# A helical minibinder against a bacterial Rieske domain

A tryptophan, set in a loop between a proline and a histidine, marks the site studied here on a bacterial Rieske 2Fe-2S domain-containing protein.

Target sequence: MKASSDYSPGTSRPAGEYPVGQASDFSERQARVFVINGIEIGVYRRGSRFYAYRNTCPHQGGPVCEGMVLGKVEPNVEGDRTITGERFSEDLLHIVCPWHGYEYDLTTGRCVTDSRMRLRTHDVVQRGEELYVRA

Starting minibinder, 78 residues: HRRRARREEKEKLIRQFQKFQRKFFEHYLRMEEKFRRRAERGEGSGDVDDEFEKYFERYEHFRKRLEKRLRYYMERNQ

All structures and outcomes are computed rather than measured, with each effect inferred by comparing predicted interfaces.

Initially, binder helix 1 lays F17, F20, F24 and H27 along the target's G67, M68 and V96 to H100 segment, which includes the tryptophan, W99. Helix 2 places F62 against target V96, H100 and G101, and reaches target F88 through R69 and Y72. Each mutant is built on, and compared with, the best design so far, called the current lead.

## Where the helices meet the target's strands

The mutant carrying F20W and R30Y underperforms the starting design in silico by a wide margin. Binder F20 originally nestles among target G67, M68 and V96 to P98, while R30 only grazes target W99. The mutant cannot be placed reliably. An indole may be too bulky at position 20, although R30Y could also contribute.

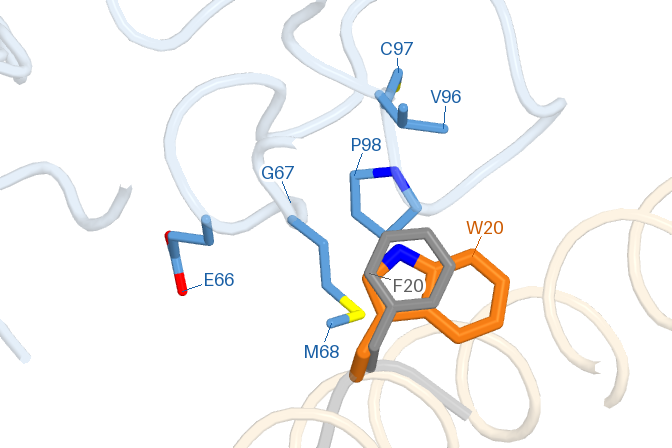
F20W beside target G67, M68 and V96 to P98, with the old side chain gray, the new one orange and target residues blue. Here and below, any dashes link polar atoms that lie close in one sampled model; the text goes by what most predictions agree on, which may be fewer bonds.

With F17I and Y72F, predicted affinity is lower, and the starting design remains the current lead. Its F17 rests on target M68, while Y72 lies against target R87 and F88 and hydrogen-bonds to the latter's backbone. Phenylalanine cannot make that bond and isoleucine shortens the reach of position 17, but the mutant's geometry is too uncertain to blame either.

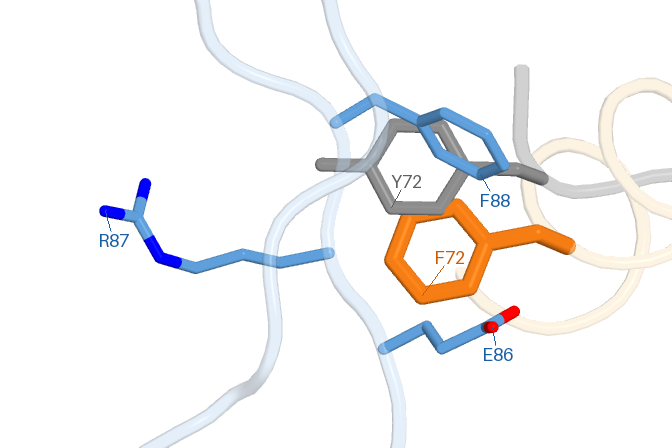
Y72F beside target E86, R87 and F88.

Together, R58E and R69Y are predicted to stabilize the complex. Binder Y69 keeps the arginine's packing against target L70 and F88, and trades a salt bridge with target E103 for hydrogen bonds to target R29 and the V69 backbone. Position 58 lets go of target Y102, and binder Y73 loses target L70 and G71. An aromatic ring may suit this hydrophobic patch, though the two effects are not separated. Both mutations are carried forward.

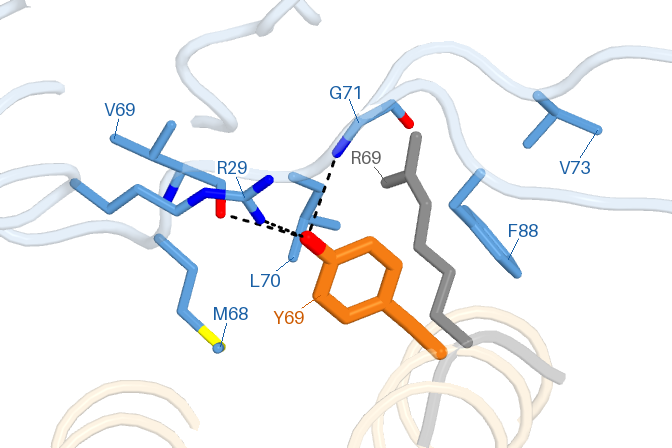
R69Y among target R29, V69, L70 and F88.

## Along helix 1

Q16Y combined with H27W gives a much lower predicted affinity. In the current lead, Q16 brushes target R29, Q30 and M68, while H27 sits against target W99 and H100 and hydrogen-bonds to the latter. No dependable arrangement emerges for the mutant, so crowding by the larger rings is only a possibility.

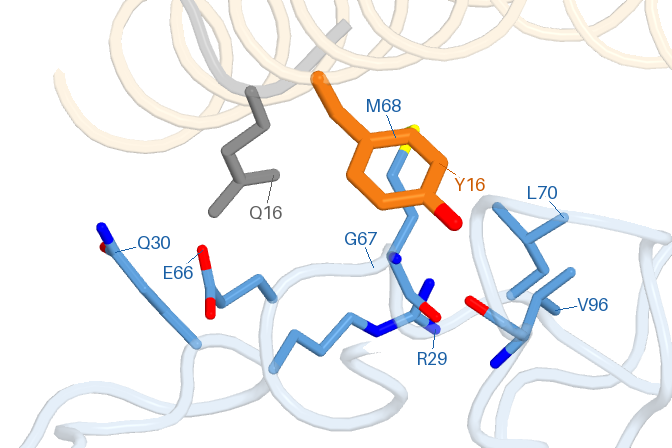
Q16Y, laid onto the earlier design's pose, near target R29, Q30 and M68.

The pair F17P and F20L is predicted to destabilize the complex severely. Both binder rings that cover target M68 disappear, and the binder's placement becomes uncertain. Proline lacks the amide hydrogen needed within a helix and may distort helix 1, so the result says little about leucine alone.

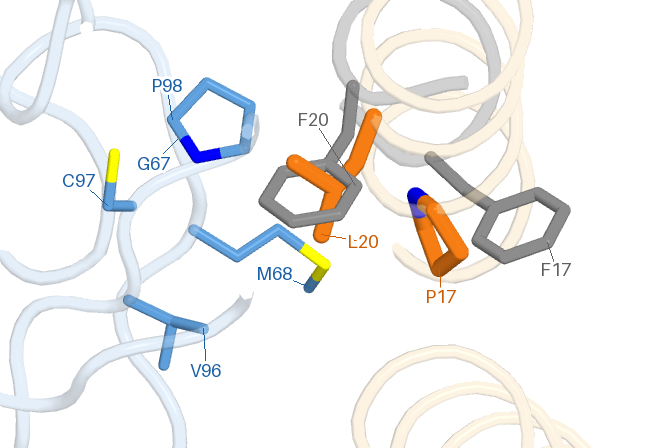
F20L and F17P with target G67, M68 and V96 to P98.

M31R leaves predicted affinity essentially unchanged and is not retained. Neither methionine nor arginine makes lasting contact with the target, which probably explains why a new charge matters so little here.

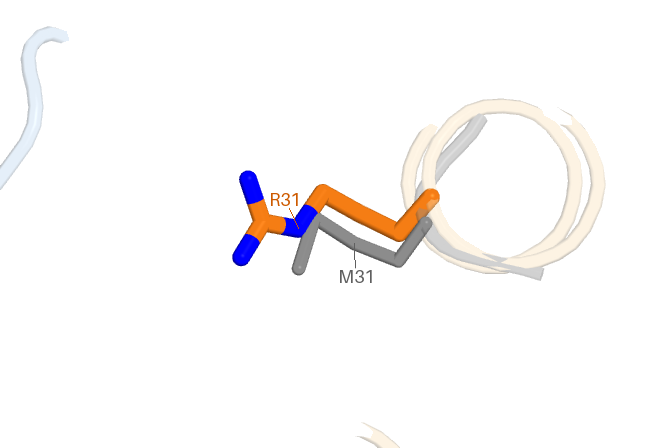
M31R, with no target residue close enough to be drawn.

## The centre and margins of the interface

The F62S mutant underperforms the current lead in silico. Binder F62 spans target V96, P98, H100 and G101, whereas serine offers only a hydrogen bond to the H100 backbone. Because the mutation is made alone, it suggests that this polar contact cannot replace the surface buried by the ring.

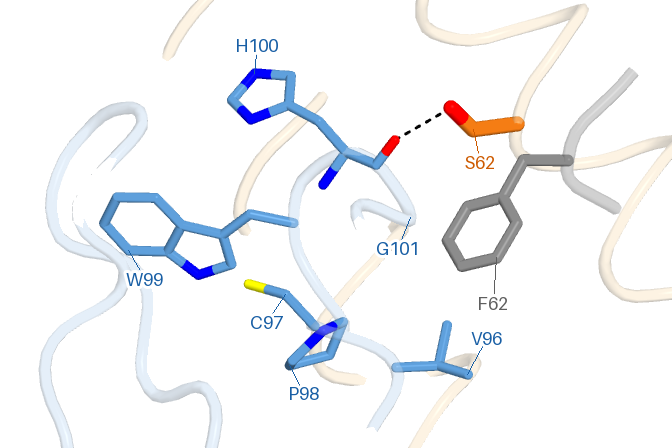
F62S facing target V96, P98, H100 and G101.

When Q16Y is paired with R65P, predicted affinity is far lower. Proline removes the salt bridge from binder R65 to target E103 and may bend helix 2, though the mutant yields no trustworthy structure. Both mutants containing Q16Y fare very poorly, so a tyrosine near target M68 could share the responsibility.

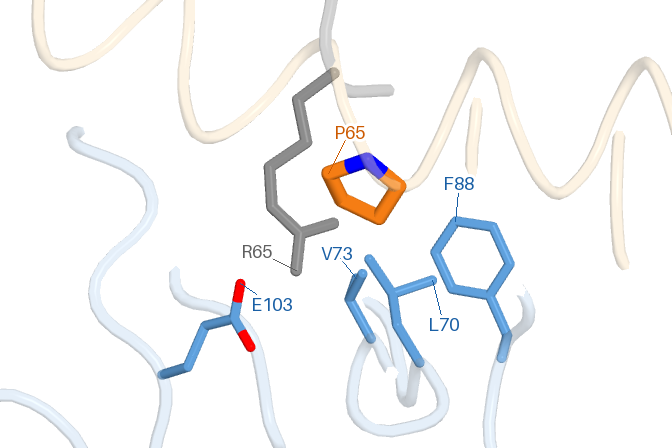
R65P, laid onto the earlier design's pose, near target L70, F88 and E103.

Introducing Q16T and R76I is predicted to destabilize the complex. Binder T16 settles against target M68, which glutamine only skims, but I76 gives up the salt bridge to target E90 and finds no stable substitute. The lost charge pair plausibly outweighs the added packing.

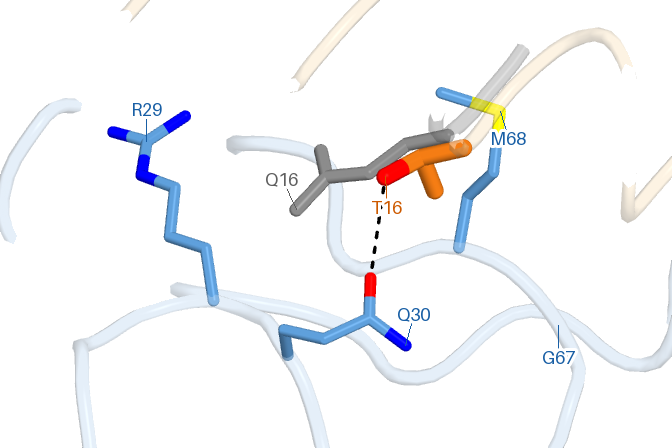
Q16T near target R29, Q30 and M68.

A mutant with Q16H and F20A greatly underperforms in silico. Binder H16 meets target Q30 and M68 and hydrogen-bonds to the G67 backbone, and binder L66 also gains contact with M68. Binder A20, however, reaches only target G67 and M68, losing V96, C97 and P98. The gains apparently cannot compensate for so short a side chain at the centre.

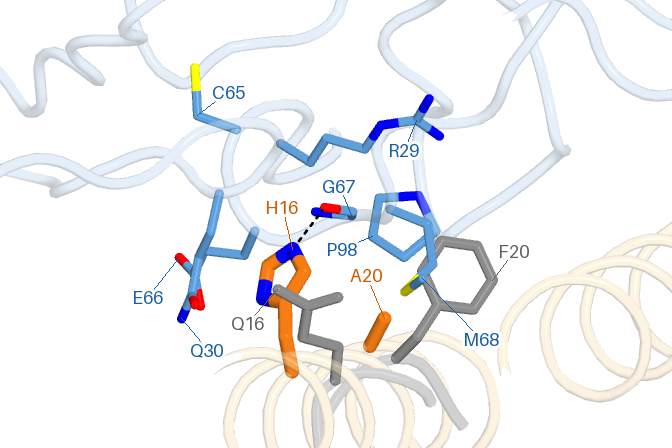
F20A and Q16H with target Q30, G67, M68 and P98.

For R30M with F62Y, predicted affinity is lower than that of the current lead. Position 30 loses its faint contact with target W99, while binder Y62 keeps target V96 and G101 but leaves P98 and H100. The added hydroxyl may fit poorly against the loop, although its effect is not isolated.

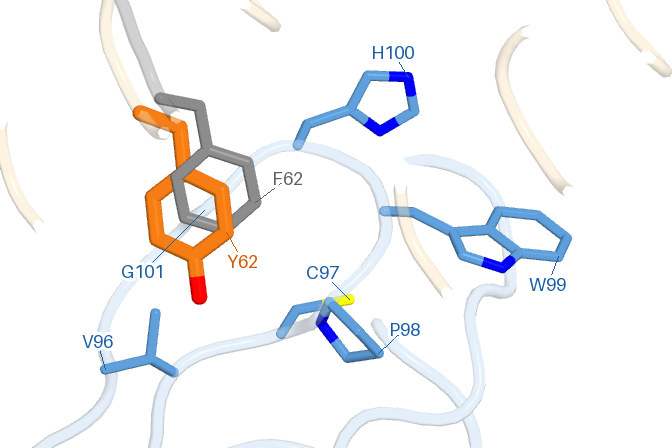
F62Y against the target segment from V96 to G101.

## Helix 2 and its neighbouring contacts

The mutant bearing Y59H and Y72I outperforms the current lead in silico. Binder position 59 has no persistent target partner before or after. Binder I72 preserves the tyrosine's contacts with target R87 and F88 and adds V73 and E86, while binder Y69 now also reaches target V73. A branched aliphatic group seems to fit these strands better, though an indirect effect of H59 remains possible. Both mutations are kept.

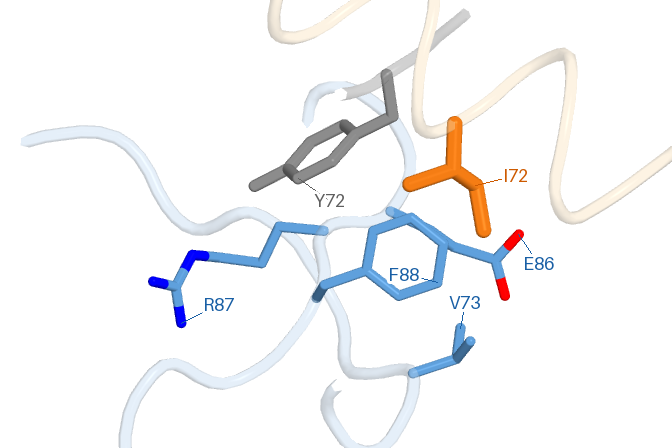
Y72I among target V73, E86, R87 and F88.

Combining F17I with F62Y is predicted to destabilize the complex strongly. In the current lead, F17 covers target M68, and F62 lies on target V96 and W99 to G101. The mutant's contacts cannot be assigned with confidence. Each mutation has already appeared in an underperforming pair, which supports, without proving, a preference for phenylalanine at both positions.

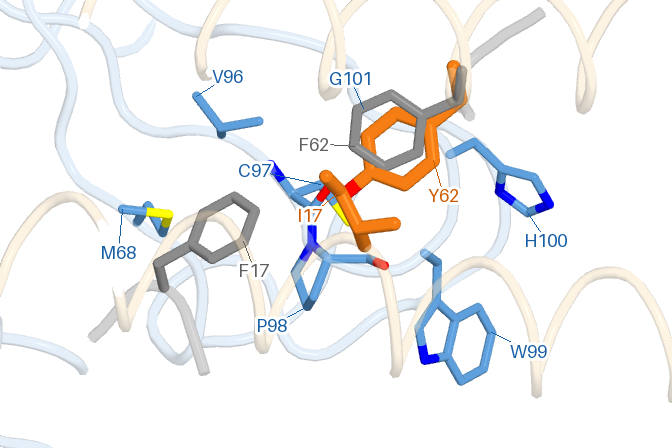
F62Y and F17I with target M68 and V96 to G101.

## The tryptophan loop and the polar rim

With F20M and Y55E, predicted affinity is higher, and both mutations enter the current lead. Binder M20 retains target G67, M68, V96 and P98, dropping only C97. Binder E55 hydrogen-bonds to target Q60 and H100, where tyrosine scarcely reaches H100. Binder L13 and Q16 also close onto target M68, and F17 onto target L70. Long, flexible methionine may adapt to this surface in a way that tryptophan, leucine and alanine do not, but the new hydrogen bonds could equally explain the gain.

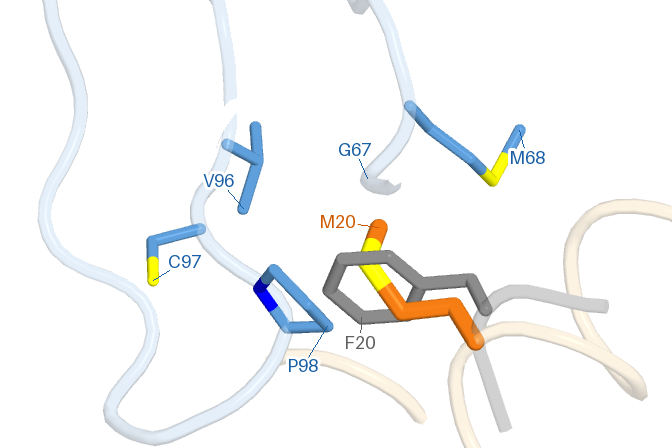
F20M beside target G67, M68, V96 and P98.

The K19R and K68R mutant performs on a par with the current lead in silico and is set aside. Binder R19 comes just within reach of target Q30 and E66, where lysine has no consistent partner, and R68 reproduces the salt bridge to target E86. Conserving both charges seems to leave the interface much as it is.

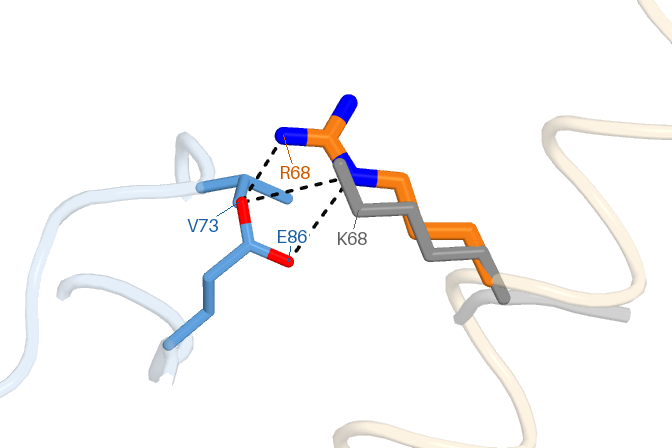
K68R near target V73 and E86.

F24G is predicted to stabilize the complex and is retained. By this stage the binder's F24 ring makes only glancing contact with target P98 and W99. Glycine instead forms a backbone-to-backbone hydrogen bond with P98, while binder R65 loses its bond to the target H100 backbone. Glycine usually costs helical stability, but removing the side chain may let the two main chains approach more closely.

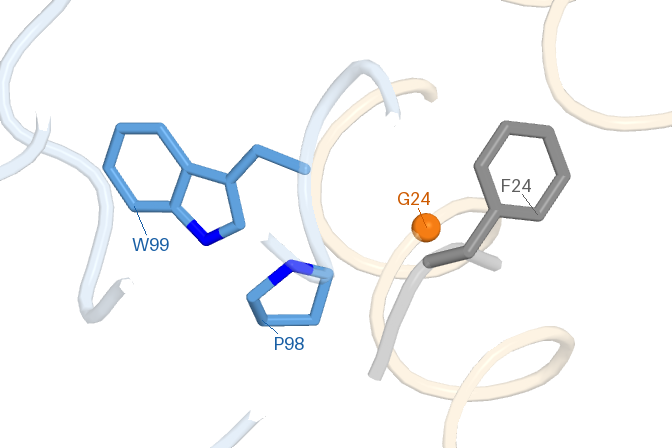
F24G beside target P98 and W99.

## The interface as a whole

The best design overall carries F20M, F24G, Y55E, R58E, Y59H, R69Y and Y72I. It far outperforms the starting design in silico, and its interface is predicted with confidence.

Final sequence: HRRRARREEKEKLIRQFQKMQRKGFEHYLRMEEKFRRRAERGEGSGDVDDEFEKEFEEHEHFRKRLEKYLRIYMERNQ

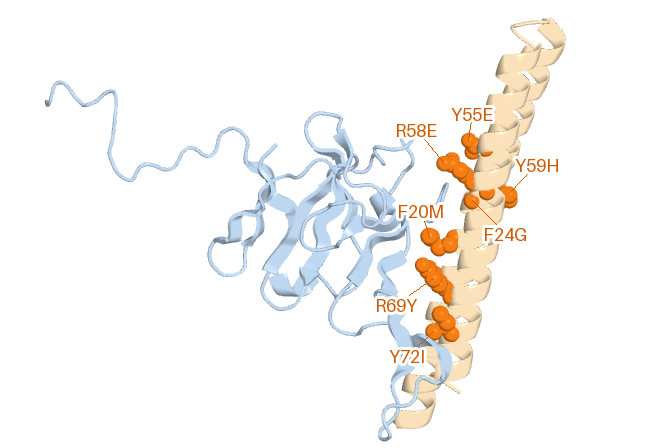
The whole final complex, with the target pale blue, the binder pale orange and side chains that differ from the start as orange spheres.

The predictions favor a hydrophobic centre shared between the binder's helices: phenylalanine at 17 over target M68 and L70, a long nonpolar residue such as methionine at 20 spanning target M68, V96 and P98, and phenylalanine at 62 against the tryptophan loop. Beside that loop, they prefer glycine to phenylalanine at binder position 24, with H27 resting on target W99. A second patch, around target V73 and F88, suits tyrosine at 69 and isoleucine at 72.

Around these patches, the favored design is polar. Binder E55 hydrogen-bonds to target Q60 and H100, E58 to target Y102, and R76 to the backbone of target T84 and E86, while binder K23, R65 and K68 pair with target E66, E103 and E86, respectively.

The predictions disfavor serine at binder position 62. Less certainly, because these mutations come in pairs, they also argue against tyrosine at 16 or 62, isoleucine at 17 or 76, alanine or tryptophan at 20, tryptophan at 27, and proline within either helix.